# Changes to a minibinder for a Nitratifractor DnaJ domain

The target is the heat shock protein DnaJ domain protein from Nitratifractor.

Target sequence: MDIRKALEILGLPSLVTRREIKERYRQLARRYHPDRDEGDAARMGEINRAYETLMEYVENFRFRFDEEEINRHNPQASLNDKFKM

Starting binder: GPSWRSQLFALSNEIAVVLARFRRAGLGGSPDSRRLSRVSHAIFNVLVLDPDEAGEALERLRDLGRELAPRIRDPEARALAERAAEVAEEALRQ

Modelled complex:
Amino acid sequence: MDIRKALEILGLPSLVTRREIKERYRQLARRYHPDRDEGDAARMGEINRAYETLMEYVENFRFRFDEEEINRHNPQASLNDKFKM
Amino acid sequence: GPSWRSQLFALSNEIAVVLARFRRAGLGGSPDSRRLSRVSHAIFNVLVLDPDEAGEALERLRDLGRELAPRIRDPEARALAERAAEVAEEALRQ
């Protein structure tokens, strides 16, 4: 499933934490569970597919730990480089 | 993620289809429907956890599926409850 569609199905913004994805899934699963009067098997199926898509993306995401990324998050490392003459 | 997690997502989808079939047939309150619904909720309780935190929820799913499957008369629903217990047992061995 396309990531953009998965975000839309779960009603999530483009900037989210892993914890926020899980909490939204829990809310939707409670609301649309097939045993409820408002339950919808097709809707719940879409919610499951979207959640699986996003969690697989997050699990396999490659974080960068090169010097540029380290310096962006740790200004002291960048300052240390300036004094290595 | 782990293959057992993907199998539980697939089972959740298959169970949802069977529960909808029960509801359309006027069997939404039947013992089979209630038992299968409990298995479905137990699956969701596993799926919302990280794999390394899911051990206790997997044990509950395995035990629930083993308890309820023999009491389900609908063959399709019974098979799904049995598979849920089997997937949970395989996950616990890993």

All structures here are generated by a model, and every effect on binding is predicted from them, not measured.

## Around target N48 and the H33 loop

Round 1 makes N13D in the binder's first helix, where the asparagine hydrogen bonds to target N48. The variant is predicted to bind more tightly and becomes the parent, the best design so far, on which further changes are made. D13 keeps the hydrogen bond. Its negative charge may also suit the neighboring target R49, although no salt bridge appears in this model.

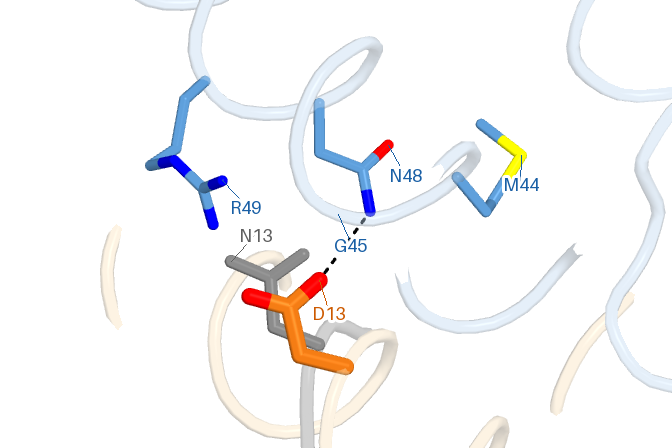
N13D beside target N48 and R49, with the old side chain gray, the new one orange and target residues blue. Each close-up shows one of several predicted models, with close polar atoms joined by dashes; the text counts only contacts that most of the models share.

Round 2 tries S40Y in helix 2, replacing a serine that hydrogen bonds to target H33. Computed binding goes down sharply, and the change is dropped. The model cannot place this variant on the target with confidence, so there are no reliable contacts to explain the loss.

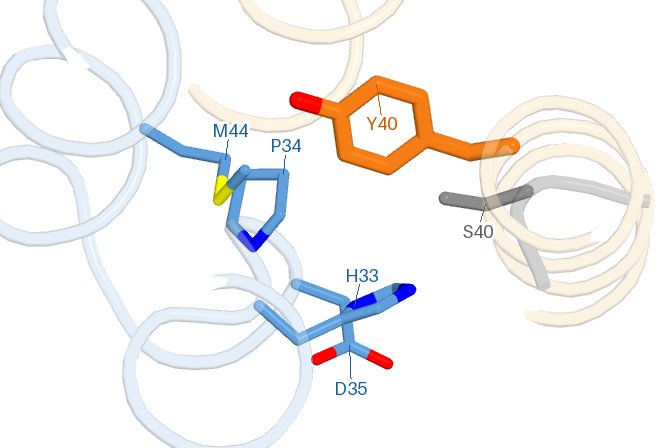
S40Y with target H33, P34, D35 and M44.

In round 3, A57E changes a helix 3 alanine that has no consistent contact with the target. It is predicted to be harmless but no help, and the parent stays. The glutamate finds no partner either, which probably explains why the added charge matters so little.

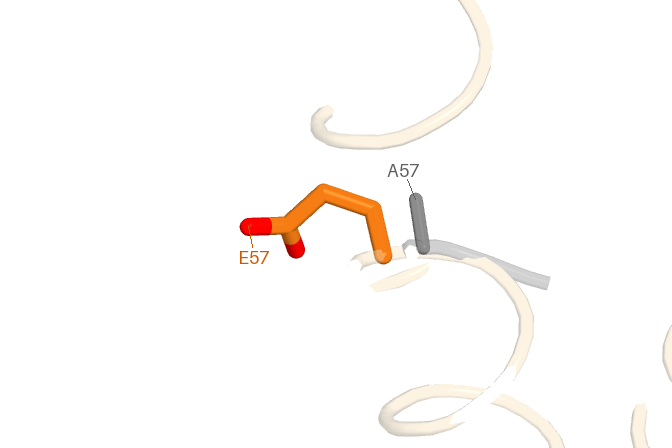
A57E, with no target residue near enough to be drawn.

Round 4 brings A20V to helix 1, where the alanine rests against target E38. This is predicted to boost binding, and V20 is carried forward. The valine lies against target D40, and binder R23 gains a hydrogen bond to the backbone of target G39. A slightly larger nonpolar side chain may seat this end of the helix more snugly against the target loop.

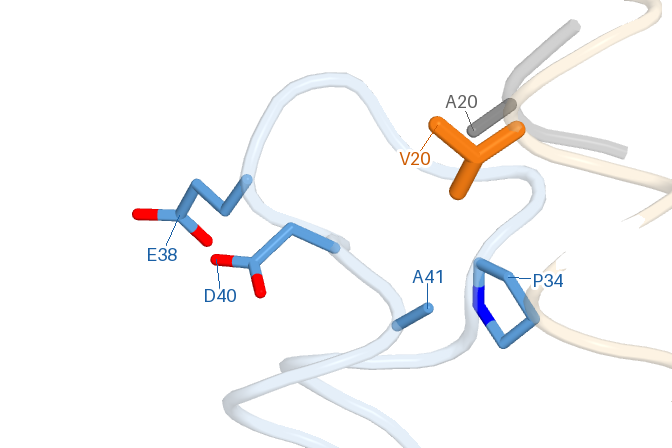
A20V near target P34, E38, D40 and A41.

## Along helix 2 and the patch at target Y51

Round 5 tests H41D. The binder's histidine, in helix 2, sits against target H33 and hydrogen bonds to target D35. The variant is predicted to bind more weakly and is set aside. D41 hydrogen bonds to H33, and binder D13 gains a salt bridge with target R49, but the packing and the link to D35 are gone. In this parent, those lost contacts seem to be worth more than the new ones.

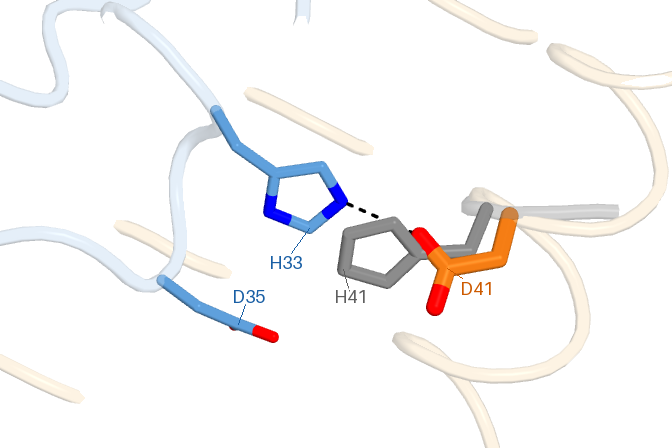
H41D facing target H33 and D35.

Round 6 introduces L47R near the end of helix 2, where the leucine's backbone hydrogen bonds to target Y51. The change is predicted to be very harmful, so L47 remains. No dependable arrangement of the complex emerges. A backbone bond does not itself require leucine, so the long, charged side chain may simply fit poorly here.

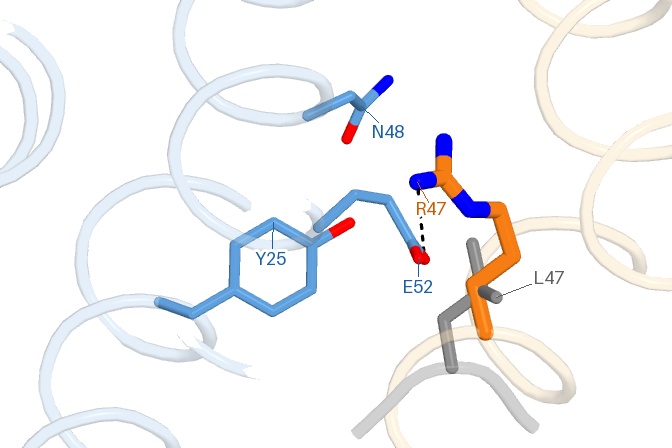
L47R among target Y25, N48 and E52.

Round 7 swaps one positive residue for another with R5K, at a helix 1 position that only grazes target Y51 and M55. Computed binding hardly moves, and the parent keeps its arginine. K5 has no lasting contact with the target, but there was apparently little to lose.

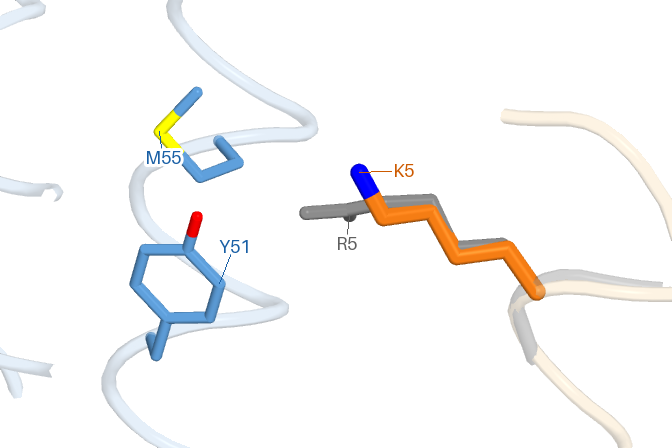
R5K near target Y51 and M55.

Round 8 makes H41Q, again replacing the binder histidine that leans on target H33 and bonds to target D35. This is predicted to diminish binding and is not kept. Glutamine still lies against H33, and the salt bridge from binder D13 to target R49 appears, but the bond to D35 is missing. Both replacements tried on this parent lose that bond, which suggests that it is useful in this setting.

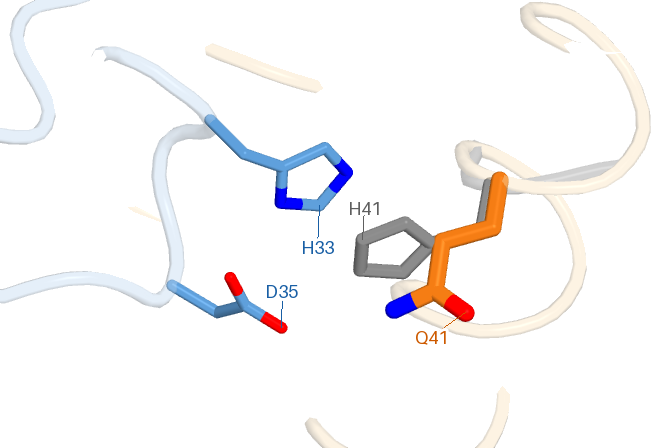
H41Q with target H33 and D35.

In round 9, L47M replaces the binder leucine whose main chain bonds to target Y51. Computed binding goes down, and the parent is unchanged. Methionine preserves that bond and adds packing against target Y25, so the contacts do not account for the decline. Taken with the arginine result, it may mean that compact, branched leucine fits better than a long, flexible chain.

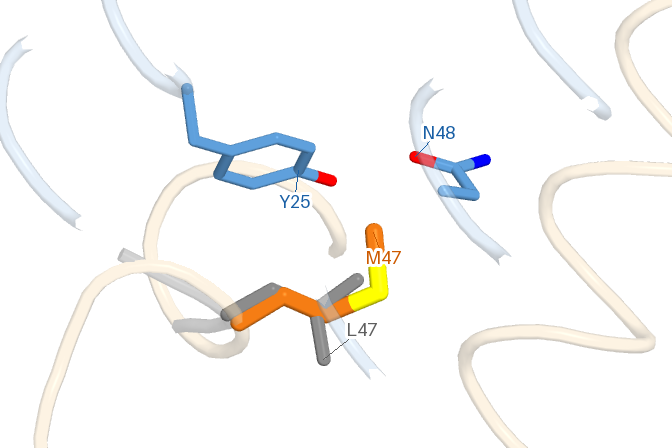
L47M beside target Y25 and N48.

## The target helix from R18 to A29

Round 10 puts D50Y in the loop after helix 2, where the aspartate forms salt bridges with target R18 and K22. The variant is predicted to bind more weakly, so D50 stays. The tyrosine hydrogen bonds to R18 and lies against target R18 and M55, but it cannot pair charges with anything.

Contacts shift elsewhere too. Binder R5 gains a salt bridge with target E52, while binder R23 and V48 settle against target R36 and K22, respectively. Binder S6, F9 and D13 lose their respective contacts with target E52, Y51 and N48. The acid probably anchors this edge of the interface and helps keep helix 1 in position.

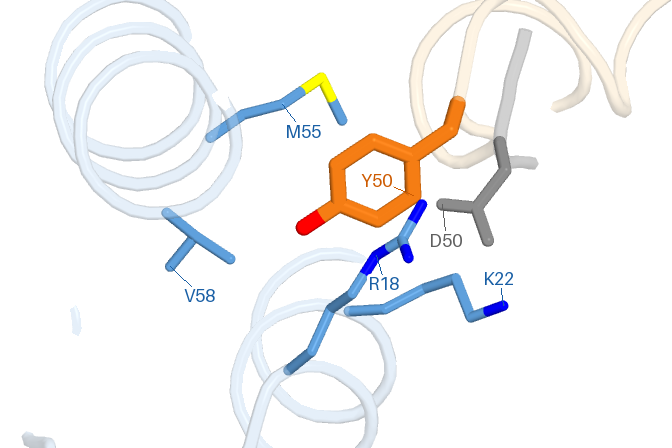
D50Y with target R18, K22, M55 and V58.

Round 11 tries F44T in helix 2, removing a ring that packs against target Y25 and A29. The change is predicted to be harmless, though without a gain it is not adopted. Threonine only brushes those residues, while binder A16 now meets target M44. That new packing may offset the loss, and the large ring appears dispensable in this parent.

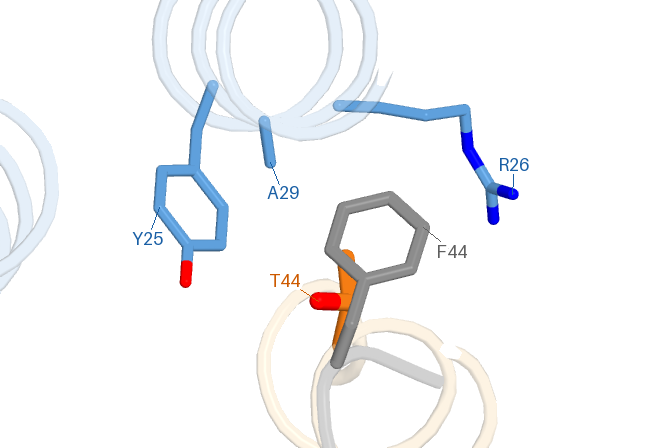
F44T opposite target Y25, R26 and A29.

## The H33 to G39 loop and its surroundings

Round 12 combines R23W/L49H. Binder R23, in helix 1, hydrogen bonds to the backbone of target P34 and G39, while binder L49 is a loop residue with no regular target contact. The pair is predicted to diminish binding greatly, and neither change is kept. W23 lies against target D35 and bonds to its backbone, H49 makes no steady contact, and binder D13 loses its bond to target N48. Losing the arginine's hold on the loop is a plausible cause, but the two changes are not tested separately.

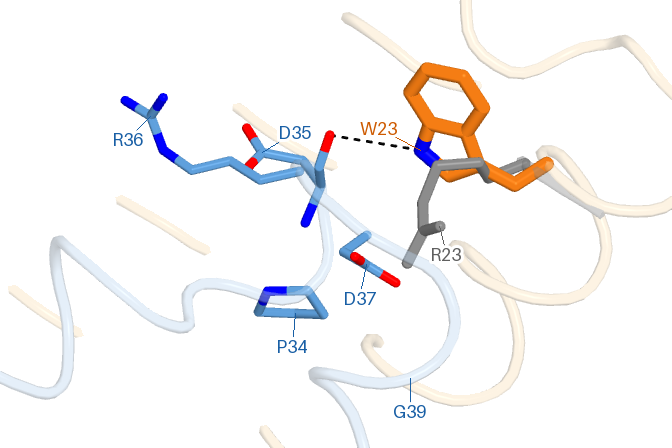
R23W beside target P34, D35, R36, D37 and G39.

Round 13 makes S40Y on the current parent, whose serine hydrogen bonds to target H33. Computed binding goes up, and this variant becomes the parent. The tyrosine rests on target P34, and binder R5 gains a salt bridge with target E59. Aromatic rings pack well against proline, which may explain the gain.

The same change fared very badly in round 2, and the only difference between the two parents is A20V. The valine may position the binder so that the ring fits, though variability in the predictions could also contribute.

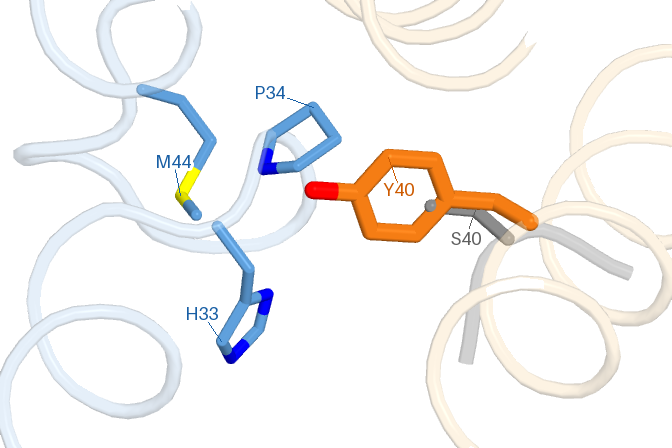
S40Y with target H33, P34 and M44.

Round 14 follows with Y40E, replacing the binder ring that lies on target P34. The variant is predicted to bind far more weakly, and Y40 stays. The model settles on no trustworthy binding geometry. Glutamate offers little flat surface for the proline and brings a charge that would be costly to bury, either of which could be responsible.

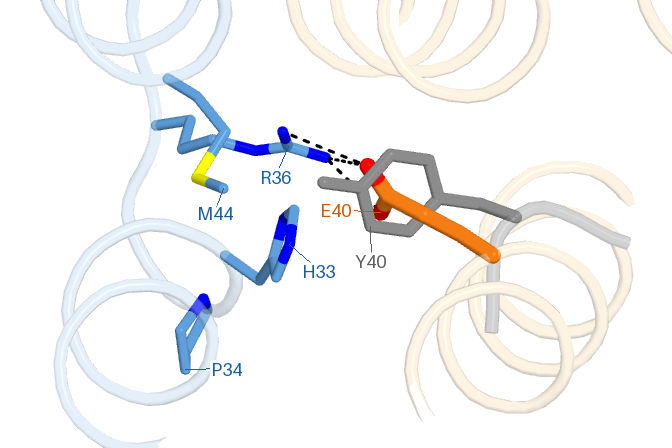
Y40E near target H33, P34, R36 and M44.

Round 15 pairs L11V/H41D. Binder L11, in helix 1, makes no steady contact with the target, and binder H41 now only hydrogen bonds to target D35. Together the changes are predicted to be helpful, and both pass into the new parent. V11 stays clear of the target, while D41 hydrogen bonds to target H33. Binder Y40 adds packing on H33, and binder R23 comes to lie along target D35 and R36. Binder S12 loses its bond to target N48, and binder V48 its packing on target Y25.

H41D alone was unfavorable in round 5, before Y40 was present. The tyrosine may now supply the packing on H33 that histidine once gave, leaving the aspartate to hydrogen bond. An indirect effect of V11 is also possible, so neither change can take the credit.

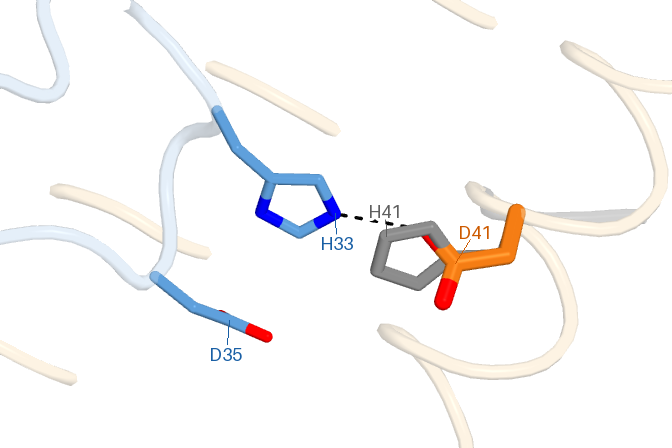
H41D with target H33 and D35.

In round 16, F44D replaces the binder phenylalanine, which now covers target Y25, R26 and A29. Computed binding falls steeply, and the change is discarded. The variant has no reliably predicted position on the target. Since threonine was tolerated in an earlier parent, the likelier problem is a charge against this largely nonpolar patch, more than the smaller size.

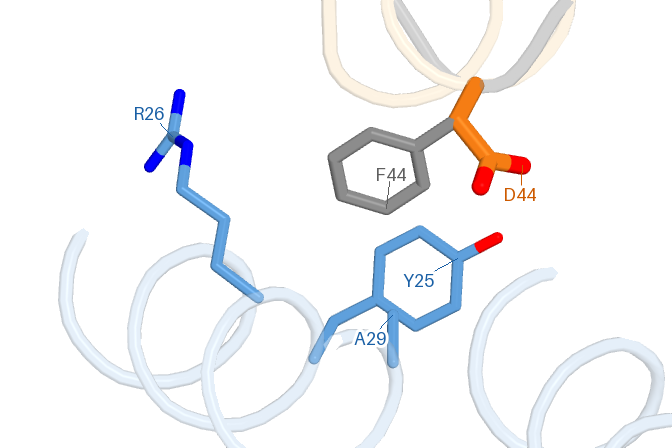
F44D laid onto the parent's pose, with target Y25, R26 and A29.

Round 17 tests Y40H, where the binder's tyrosine spans target H33 and P34. It is predicted to be harmful, and the parent holds. Histidine keeps the contact with P34 but not with H33. Binder V48 regains packing on target Y25 and loses a backbone hydrogen bond to target K22. The smaller ring probably covers too little of the loop.

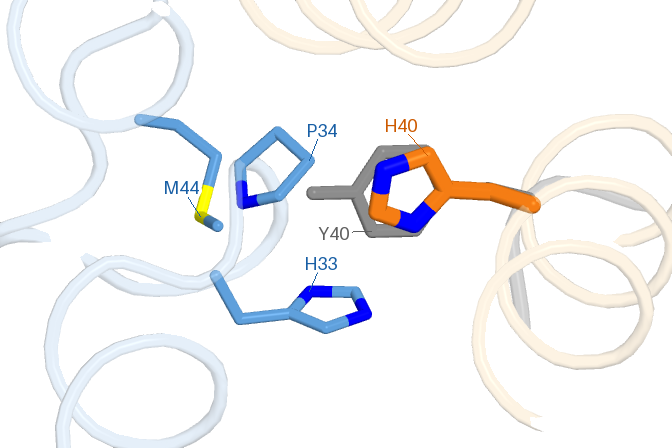
Y40H beside target H33, P34 and M44.

Round 18 makes G1T/Y40T. The binder's N-terminal glycine has a backbone hydrogen bond to target E56, and its Y40 packs against target H33 and P34. The variant is predicted to bind much more weakly, so both changes are dropped. T1 has no stable contact, and T40 only skims H33.

Binder V20 and R23 lose their packing on target P34 and R36, respectively. Binder F44 shifts from target Y25 toward target H33 and M44, and binder S12 bonds again to target N48. Removing the ring may loosen the fit around the loop, consistent with rounds 14 and 17, but G1T could share the blame.

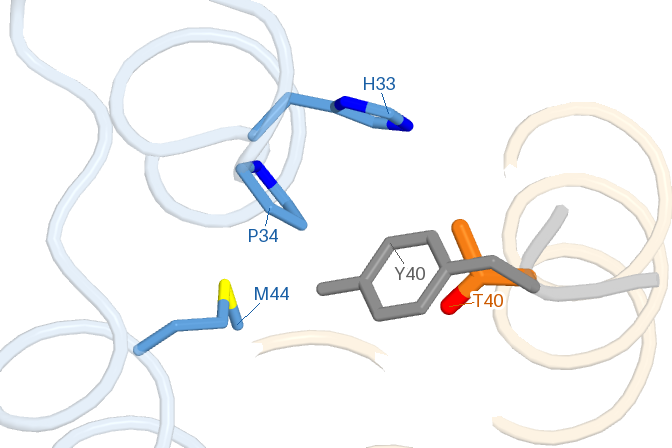
Y40T with target H33, P34 and M44.

Round 19 tries R23K. The binder's arginine hydrogen bonds to the backbone of target P34, R36 and G39 and lies along target D35 and R36. Computed binding is essentially unchanged, and the parent is retained. Lysine keeps the bonds to P34 and R36, giving up the one to G39 along with the packing. A long, positive side chain that can reach the loop's backbone seems to be enough.

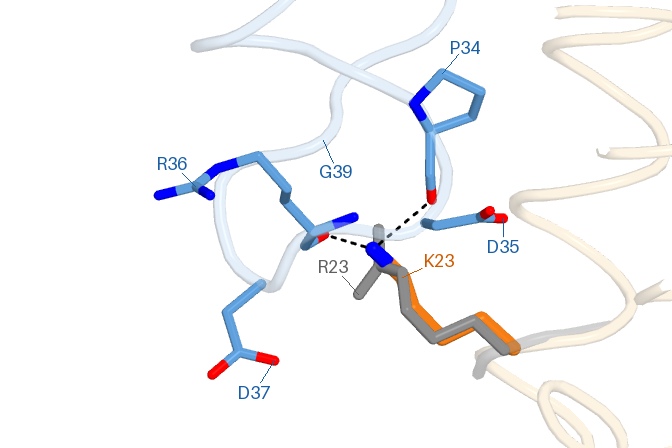
R23K near target P34, D35, R36, D37 and G39.

## The whole interface

The best design is the one from round 15. It carries L11V/N13D/A20V/S40Y/H41D and is predicted to bind far more tightly than the starting binder, with a confidently modelled interface.

Final binder: GPSWRSQLFAVSDEIAVVLVRFRRAGLGGSPDSRRLSRVYDAIFNVLVLDPDEAGEALERLRDLGRELAPRIRDPEARALAERAAEVAEEALRQ

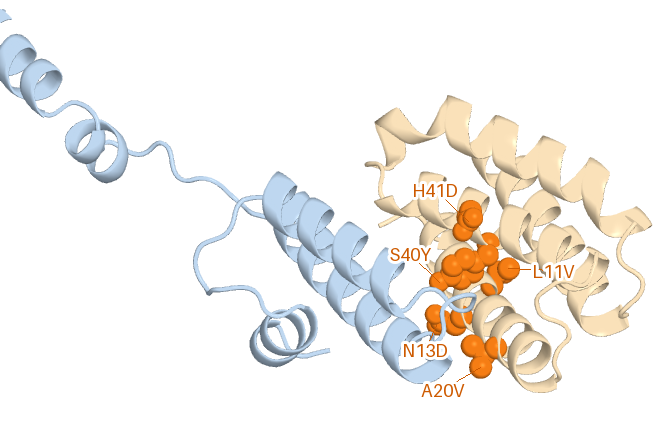
The whole final complex, with the target pale blue, the binder pale orange and the side chains that differ from the start as orange spheres.

The predictions favor a binder that wraps the target loop at H33 and P34. At binder position 20 they prefer valine to alanine, and with valine present they favor tyrosine at 40 over serine, histidine or glutamate. Both chosen side chains end up against P34, alongside binder A16 and L19. Binder position 23 suits arginine or lysine, which can hydrogen bond to the loop's backbone. Binder position 41 depends on its setting: histidine is preferred in the earlier parent, and aspartate is favored only in company with Y40 and V11.

Away from the loop, the predictions favor acids facing the target's basic residues, with binder D13 at target N48 and R49, and binder D50 at target R18 and K22. Between these, they favor leucine at binder position 47 and an uncharged residue at 44, where phenylalanine and threonine do about equally well. Binder F9 packs against target N48, Y51 and E52 in the final model, but it is never varied. The changes tried at binder positions 5 and 57 make little difference.

The predictions argue against an acid at binder position 40 or 44, a smaller side chain in place of Y40, arginine or methionine at 47, and trading the salt bridges of D50 for aromatic packing. They also suggest caution in judging a change on a single parent, since its predicted effect can reverse once other residues have changed.